Student: The target is the bacterial transcription antitermination protein NusB: MTSKKVHGRHGSRWLALQGLYAWVLTNNSIPSIEQDLVASDFQFNPQTVDIMPKISFDAPYVHELIHGIAARKSTLDDLMRPHLDRPLEDLNPVEYAVLLIAIYELSERPEIPYKVVINEAILLAKQFGAQDSHKFVNGVLDKTAKALRRRELASA

The starting design is an 89-residue minibinder: MEEEIKKLEEIAEKLPEALERLAEATDKEEYEKTKKEVKELGRQFVEQIEKIKDSISEDEAEEYYQKAYVYSRLLKAPEEAFAEKMAEQ

Predicted complex (target, then binder):
Amino acid sequence: MTSKKVHGRHGSRWLALQGLYAWVLTNNSIPSIEQDLVASDFQFNPQTVDIMPKISFDAPYVHELIHGIAARKSTLDDLMRPHLDRPLEDLNPVEYAVLLIAIYELSERPEIPYKVVINEAILLAKQFGAQDSHKFVNGVLDKTAKALRRRELASA
Amino acid sequence: MEEEIKKLEEIAEKLPEALERLAEATDKEEYEKTKKEVKELGRQFVEQIEKIKDSISEDEAEEYYQKAYVYSRLLKAPEEAFAEKMAEQ
């Protein structure tokens, strides 16, 4: 459970977040965004590129997340919309990208326990969102999981 | 919590807000000012990690470096979005 693949899945979600953030903000195609994810410049410290931290990720999973979410954007938006306290269009792009990843996993990856999906989303929101982003994300996902994972919640 | 970790977390709280302002910028002066702010916050974040890395576990240091790496990558999309806005004017 604490293997390299577990860290690779977390890193995959981190990269998918970057790709979806770019997709929401730009007119770039999904193939272009995915290609740019593996080519990177470290802009905060350009003189010390060779000390960039390792990011453990699973390339097939990054691909699945980005393409799967883009293909299902309308459906994923509809799944989260009843549980939002504001229009979807007003969401912080980081929060929106985190929600897209989590709701995709809740709906399309039933083998991933809902608690794992929600915990990973909270970690992403804490790492990259504003101070209260994780609370917002948690509230939306608690409600969404109740709708999407009824059998799993009943057996818990 | 150590005071040095608190400084690191304060920088990390400012980064997403600055990135959002950068993504929403519609004029060049605002864009350039905010871009400088994002880059300075990022530089400070990396410097703070370097300052404390020997006082924390390797796993904690790696998490902080991964965060810095993702934020540096998130900067690219607002730059592209601004270029698109200027082309539409």
């Amino acid at each position: 459970m604490t293997s390299k693949k577990v860290h690779g899945r977390h890193g995959s979600r981190w990269l998918a977040l970057q790709g979806l953030y770019a997709w929401v903000l730009t007119n770039n195609s999904i193939p272009s965004i995915e290609q740019d994810l593996v080519a990177s410049d470290f802009q905060f410290n350009p003189q010390t590129v060779d000390i960039m931290p390792k990011i453990s990720f699973d390339a097939p999973y990054v691909h699945e997340l980005i393409h799967g979410i883009a293909a299902r954007k309308s459906t994923l938006d509809d799944l989260m919309r009843p549980h939002l306290d504001r229009p979807l269009e007003d969401l912080n792009p980081v929060e929106y990208a985190v929600l897209l990843i989590a709701i995709y996993e809740l709906s399309e990856r039933p083998e991933i326990p809902y608690k794992v999906v929600i915990n990973e989303a909270i970690l992403l929101a804490k790492q990259f969102g504003a101070q209260d982003s994780h609370k917002f994300v948690n509230g939306v996902l608690d409600k969404t999981a109740k709708a999407l994972r009824r059998r799993e919640l009943a057996s818990a | 919590m150590e005071e040095e970790i608190k400084k690191l977390e304060e920088i990390a709280e400012k980064l997403p807000e600055a990135l959002e302002r950068l993504a929403e910028a519609t004029d060049k002066e605002e864009y350039e000012k905010t871009k400088k702010e994002v880059k300075e916050l990022g530089r400070q974040f990396v410097e703070q990690i370097e300052k404390i890395k020997d006082s924390i576990s390797e796993d904690e240091a790696e998490e902080y470096y991964q965060k810095a790496y993702v934020y540096s990558r998130l900067l690219k999309a607002p730059e592209e979005a601004f270029a698109e806005k200027m082309a539409e004017q």

How does it sit on NusB?

Tutor: Every structure and outcome here is a computed prediction, with no binding measurement behind it. The binder's third helix supplies most of the interface. Its Val70, Tyr71 and Ser72 lie among the target's aromatic Trp14, Phe42, Phe44 and Phe128. Its Arg73 hydrogen-bonds to target Gln18 and the backbone around Leu37, while its Leu74, Ala77 and Pro78 gather around target Tyr21. From the sides, the first helix sets Pro16 against target Phe128 and Gly129, and the second brings Val38 and Val46 to the target's Phe42 loop.

Student: Taking that as the baseline, what does p.Tyr69Asp/p.Arg73Phe do to the binder?

Tutor: The design ranks worse, and it cannot be placed reliably on NusB. Binder Tyr69 ordinarily rests against target Phe42, Met52, Pro53 and Ile55, a greasy patch that probably suits aspartate poorly. Phenylalanine also cannot supply Arg73's side-chain hydrogen bonds. Either swap could be responsible.

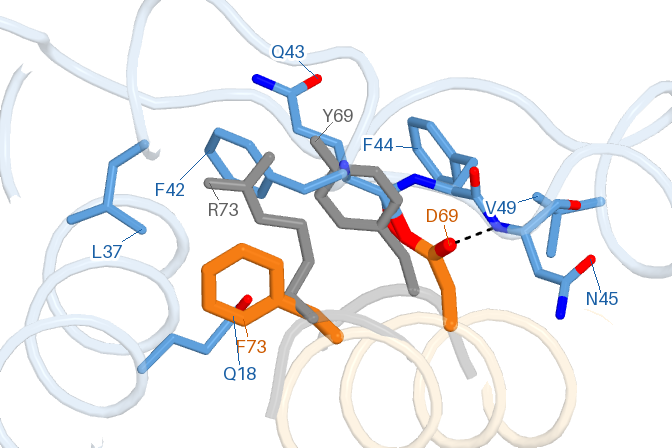
The p.Tyr69Asp/p.Arg73Phe swaps near target Gln18, Leu37 and Phe42, with old side chains gray, new ones orange and target residues blue. Dashes in these pictures mark polar contacts in a single prediction; the description keeps to bonds found in a majority of the models.

Student: What about p.Ala23Met/p.Glu62Ser?

Tutor: The calculation disfavors it. In the baseline, Ala23 sits against target Leu25, and Glu62 only grazes target Lys54. Methionine may be too bulky where alanine fits, but the new placement is too uncertain to confirm that.

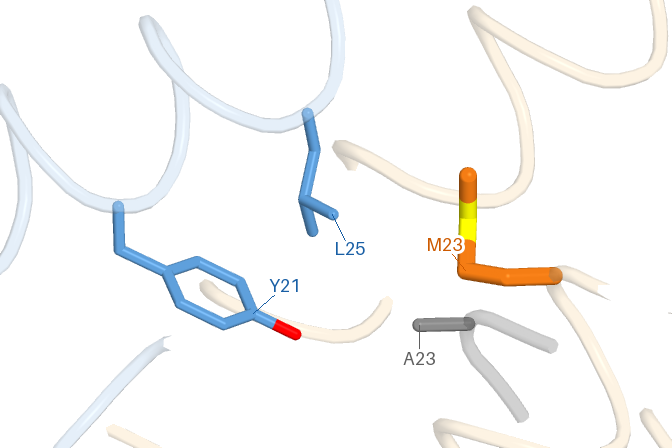
The p.Ala23Met swap beside target Tyr21 and Leu25.

Student: And p.Pro16Ala/p.Leu75Glu?

Tutor: This pair is predicted to be deleterious. It alters both Pro16, which meets target Phe128 and Gly129, and Leu75, which meets target Gln43. No dependable arrangement emerges, so the cost cannot be traced to either site.

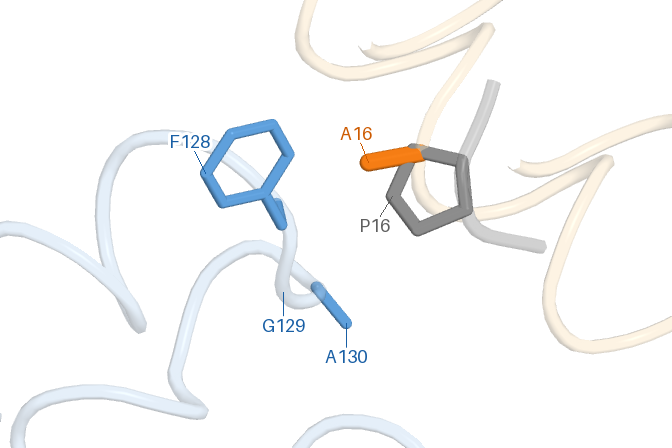
The p.Pro16Ala swap beside target Phe128, Gly129 and Ala130.

Student: What happens with p.Pro16Arg alone?

Tutor: The modelled interaction gets much stronger, and this becomes the baseline. Arg16 keeps the contacts with target Phe128 and Gly129 and adds a hydrogen bond to the Gly129 backbone. Arginine has the reach and the donor groups that proline lacks, which plausibly suits an exposed loop. Elsewhere, binder Val46 and Glu47 gain contact with target Pro46, while binder Ala23 leaves target Leu25.

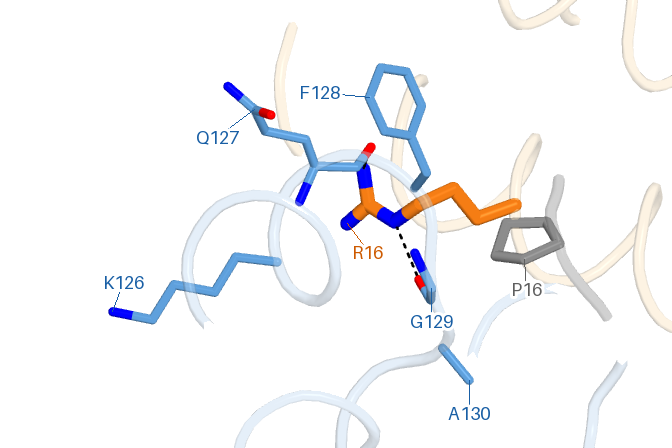
The p.Pro16Arg swap along target Lys126 to Ala130.

Student: How does p.Glu58Leu/p.Glu62Asp compare with that?

Tutor: It ranks worse. Neither glutamate has a lasting contact with NusB; afterwards, Leu58 has none either and Asp62 just brushes target Lys54. Binder Glu47 loses target Pro46, but these small shifts do not really explain the result.

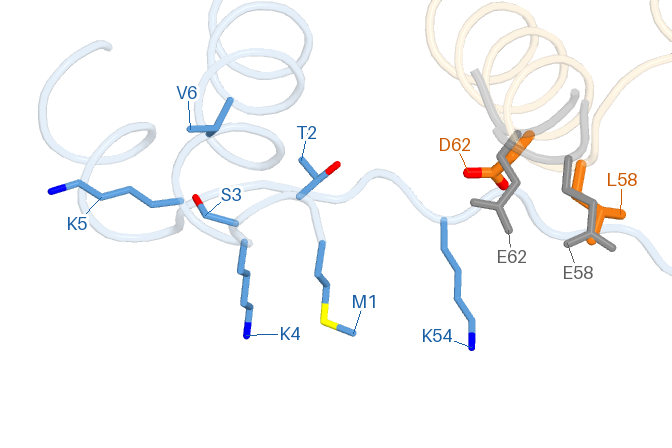
The p.Glu58Leu/p.Glu62Asp swaps with target Met1 to Val6 and Lys54.

Student: What does p.Tyr71Asn do?

Tutor: That design is predicted to bind far more weakly, and its position becomes uncertain. Binder Tyr71 spans target Phe44 and Phe128 and hydrogen-bonds to the backbone of target Gln127. Asparagine can form hydrogen bonds too, but it probably lacks the length and aromatic surface to bridge this site.

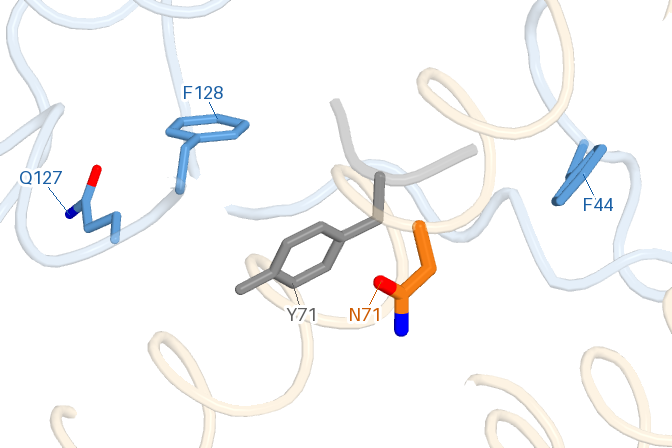
The p.Tyr71Asn swap among target Phe44, Gln127 and Phe128.

Student: How about p.Tyr69Lys/p.Ala77Val?

Tutor: It is strongly disfavored. Lys69 keeps target Met52 but gives up tyrosine's contact with Ile55, and its hydrogen bond goes to the target backbone at Pro53 instead of Ala39. Val77 meets target Tyr21, Ala22 and Leu25, just as alanine does. The binder's second helix also loses contacts with target Phe44 and Pro46. None of this pins the drop on one swap.

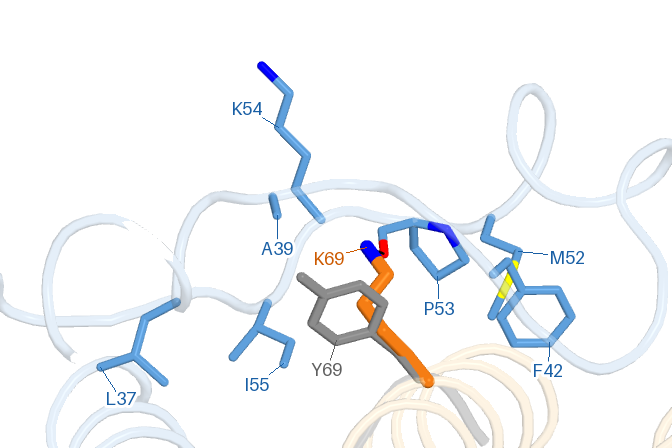
The p.Tyr69Lys swap near target Ala39, Met52, Pro53 and Ile55.

Student: And p.Glu20Pro/p.Leu75Met?

Tutor: The pair is predicted to be neutral, so the baseline stays. Pro20 loses glutamate's hydrogen bond to target Asn92, while Met75 settles against target Phe44, which leucine only skims. A loss and a gain may be cancelling.

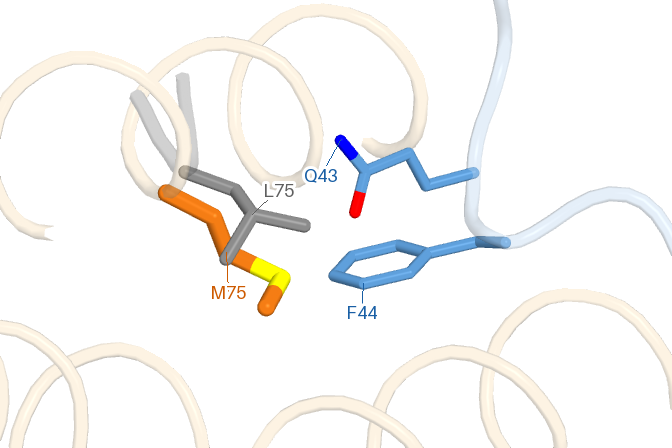
The p.Leu75Met swap beside target Gln43 and Phe44.

Student: What comes of p.Ser72Val/p.Leu74Gly?

Tutor: The modelled interaction gets much weaker, with no trustworthy placement. Binder Ser72 nestles against target Phe42 and Phe44, where branched valine may not fit. Glycine removes the leucine side chain that meets target Gln18 and Tyr21, and it tends to loosen helices. Both swaps could contribute.

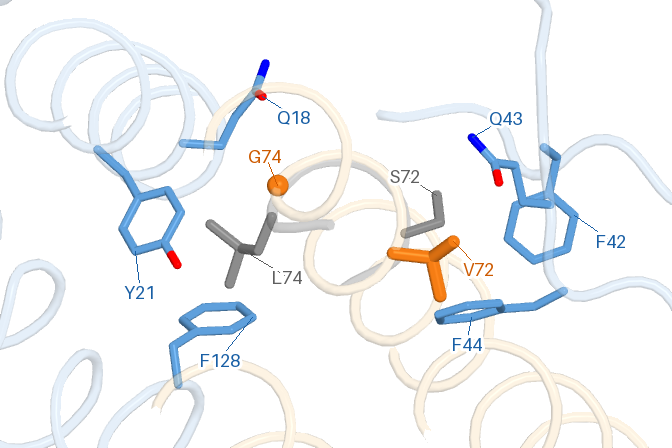
The p.Ser72Val/p.Leu74Gly swaps laid onto the baseline pose, near target Gln18, Tyr21, Phe42 and Phe44.

Student: On the second helix, what about p.Val46Tyr/p.Glu47Phe?

Tutor: Weaker binding is predicted. Tyr46 keeps target Phe42 and hydrogen-bonds to target Asn45, but drops valine's contacts with Phe44 and Pro46 in that loop. Phe47 loses glutamate's contact with target Pro46 and finds no steady partner, perhaps leaving a hydrophobic ring exposed.

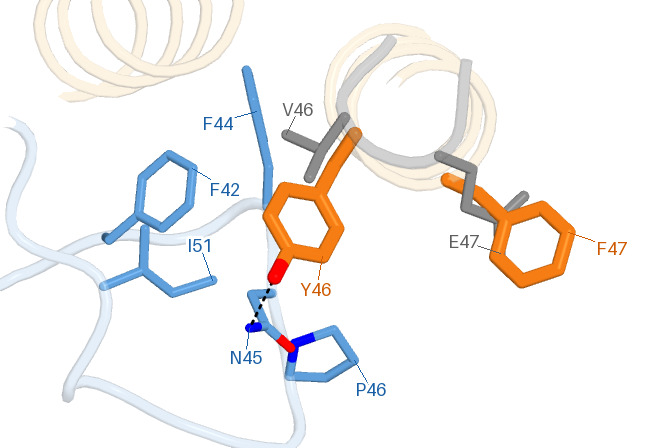
The p.Val46Tyr/p.Glu47Phe swaps near target Phe42, Phe44, Asn45 and Pro46.

Student: And p.Val38Ala/p.Arg43His?

Tutor: This design ranks far worse. Ala38 hardly reaches target Phe44, which valine lies against. His43 trades arginine's contact with target Pro46 for Phe44 and Asn45, hydrogen-bonding to the Phe44 backbone. Binder Val46 and Glu47 lose Pro46 as well. The new bonding apparently does not make up for the lost packing.

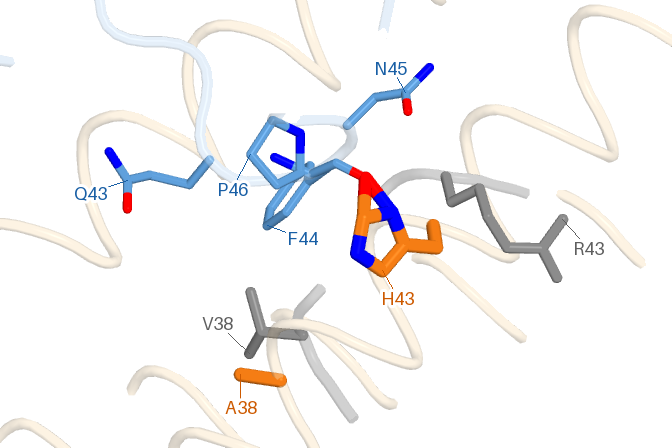
The p.Val38Ala/p.Arg43His swaps along target Gln43 to Pro46.

Student: How does p.Leu15Ile/p.Lys67Leu fare?

Tutor: It ranks about the same and is not kept. Ile15 makes lighter contact with target Phe44 than leucine does. Leu67 lets go of target Gln127 but retains Trp14 and Phe128, which suggests that lysine's hydrocarbon stretch matters more there than its charge.

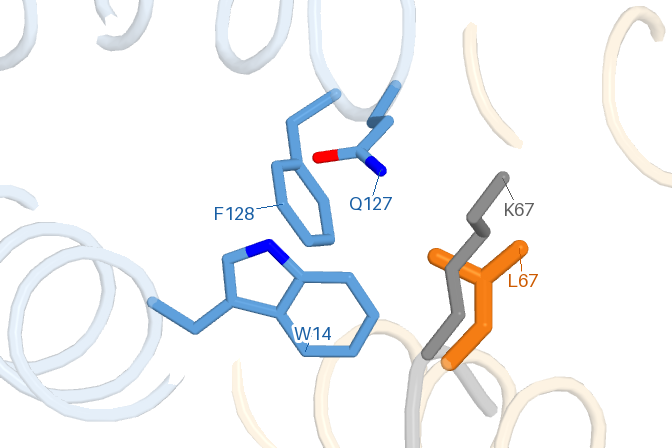
The p.Lys67Leu swap beside target Trp14, Gln127 and Phe128.

Student: What about p.Glu17Leu/p.Glu50Phe?

Tutor: The prediction is strongly deleterious, and the binder has no well-defined position. In the baseline, Glu17 grazes target Gln131 and Glu50 lies against target Val49. Both swaps replace charge with hydrophobic surface, but those modest contacts do not explain so large a drop.

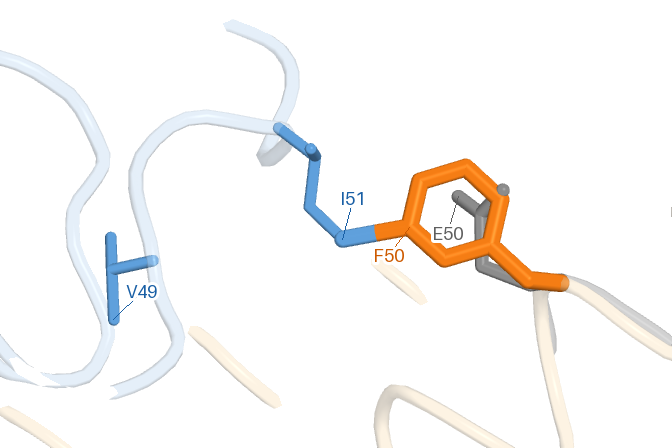
The p.Glu50Phe swap near target Val49 and Ile51.

Student: And p.Glu62Arg/p.Ser72Leu?

Tutor: It ranks far worse, again without a reliable placement. Binder Glu62 has no steady partner, whereas Ser72 sits against target Phe42 and Phe44. Crowding by leucine is therefore plausible, although the charge reversal cannot be excluded.

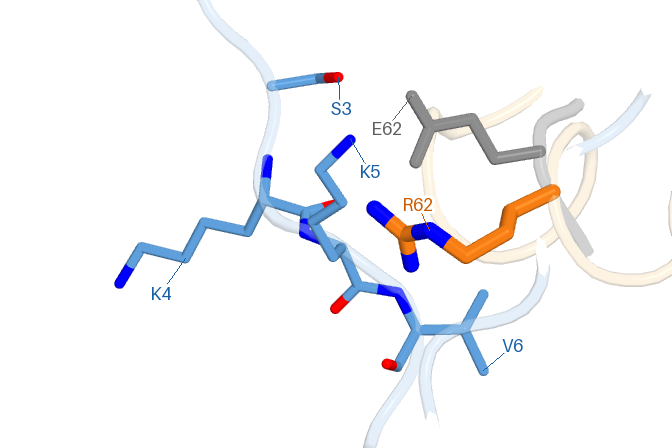
The p.Glu62Arg swap laid onto the baseline pose, near target Ser3 to Val6.

Student: What if the pair is p.Asp59Glu/p.Ser72Leu?

Tutor: The calculation strongly disfavors that too, and the complex remains uncertain. Binder Asp59 makes no lasting contact, and glutamate is a mild change. No design isolates position 72, but these results with valine and leucine suggest little room beside target Phe42 and Phe44.

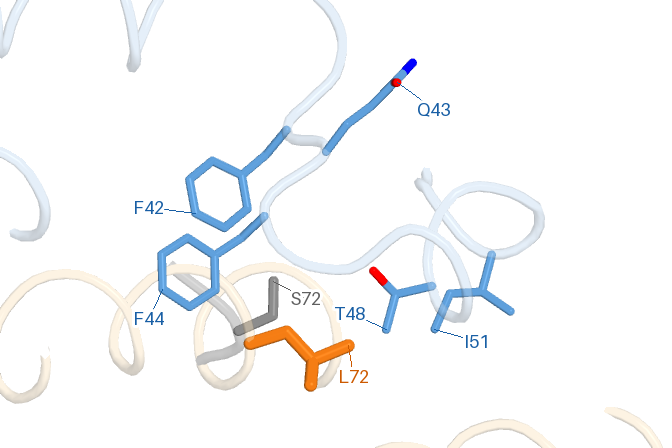
The p.Ser72Leu swap beside target Phe42, Gln43 and Phe44.

Student: What does p.Tyr69Lys/p.Pro78Ser give?

Tutor: It ranks better and becomes the baseline, with Arg16 retained. Both sites actually loosen: Lys69 only brushes target Gln18, Phe42 and Met52, without tyrosine's bond to the Ala39 backbone, and Ser78 touches target Tyr21 and Leu25 more lightly than proline. Meanwhile, binder Glu62 meets target Pro53, and binder Gln66 hydrogen-bonds to its backbone. Removing a proline may relax the third helix, but neither swap is tested alone. Since Lys69 also appears in a strongly disfavored pair, its partner seems to matter.

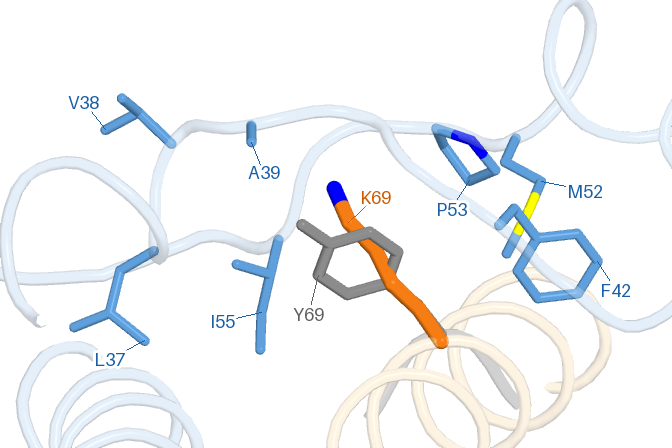
The p.Tyr69Lys swap near target Ala39, Phe42, Met52 and Pro53.

Student: From there, what does p.Arg16Glu do?

Tutor: Predicted binding becomes far weaker, and no convincing arrangement remains. Arg16 lies along target Gln127, Phe128 and Gly129, hydrogen-bonding to the Gly129 backbone. Glutamate's side chain cannot donate that bond, and its negative charge probably sits poorly near backbone carbonyls.

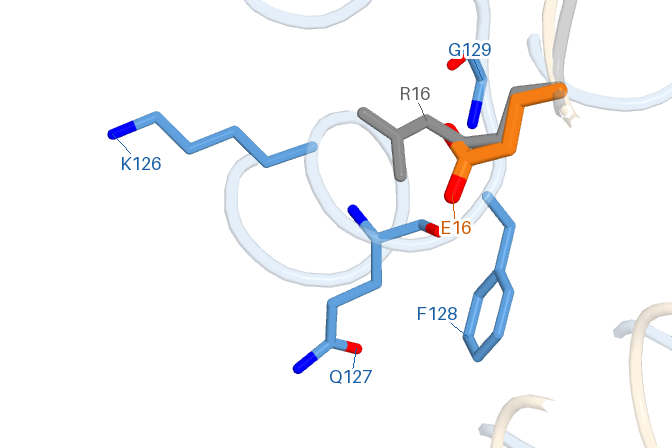
The p.Arg16Glu swap laid onto the baseline pose, along target Lys126 to Gly129.

Student: And p.Glu20Thr/p.Ala77Val?

Tutor: This design is predicted to bind more tightly, and both swaps are kept. Thr20 preserves the hydrogen bond to target Asn92 with a shorter side chain. Val77 reaches target Leu25 as well as Tyr21 and Ala22, which alanine meets in the baseline, so it may fill that hydrophobic patch better. Binder Ser78 now hydrogen-bonds to target Tyr21, and binder Glu17 to the backbone of target Gln131. The credit belongs to the pair.

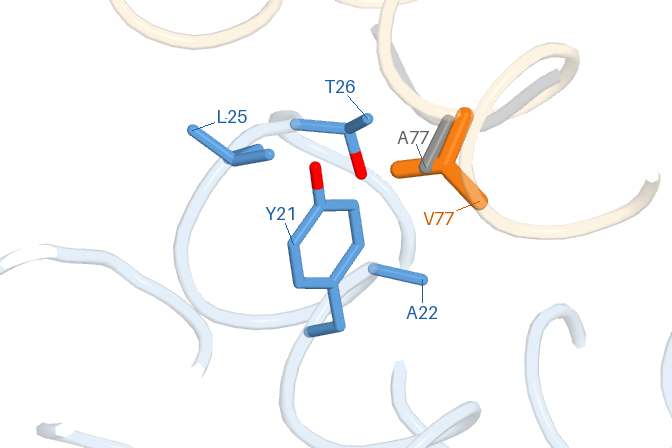
The p.Ala77Val swap beside target Tyr21, Ala22, Leu25 and Thr26.

Student: Which design is best overall?

Tutor: The one carrying p.Pro16Arg/p.Glu20Thr/p.Tyr69Lys/p.Ala77Val/p.Pro78Ser, which ranks far better than the start and has a confidently predicted interface. Its sequence is: MEEEIKKLEEIAEKLREALTRLAEATDKEEYEKTKKEVKELGRQFVEQIEKIKDSISEDEAEEYYQKAKVYSRLLKVSEEAFAEKMAEQ

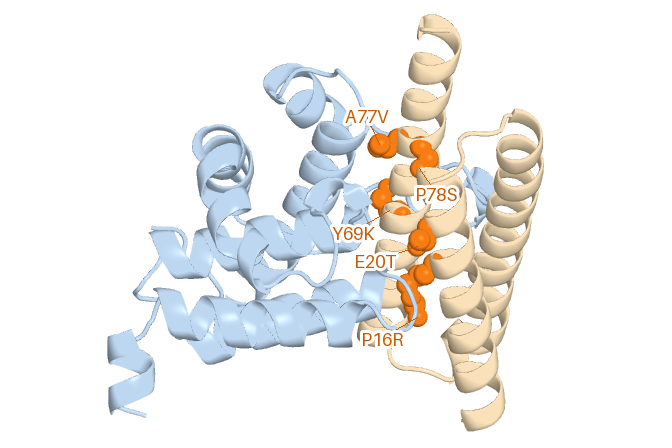
The whole final complex, with NusB pale blue, the binder pale orange and side chains that differ from the start as orange spheres.

Student: So what does NusB want from a binder?

Tutor: The predictions favor a long hydrogen-bond donor, arginine, at binder position 16, reaching the target backbone at Lys126 and Gly129, and an aromatic tyrosine at 71, bridging target Phe44 and Phe128. Single swaps support both.

Paired swaps point, less firmly, to a small residue at 72 against target Phe42 and Phe44, arginine at 73 for target Gln18 and the backbone of Asp36 and Leu37, and hydrophobic side chains at 74 and 77 around target Tyr21. They also favor valines at 38 and 46 along the target's Phe42 loop, and small polar residues at 20 and 78 for target Asn92 and Tyr21.

The calculation disfavors an acid at 16, a short polar residue at 71, and designs that enlarge 72, strip 74 to glycine or put phenylalanine at 47 or 50. Context counts as well: Lys69 and Val77 together are strongly disfavored with Glu20 and Pro78 in the binder, yet belong to the best design alongside Thr20 and Ser78.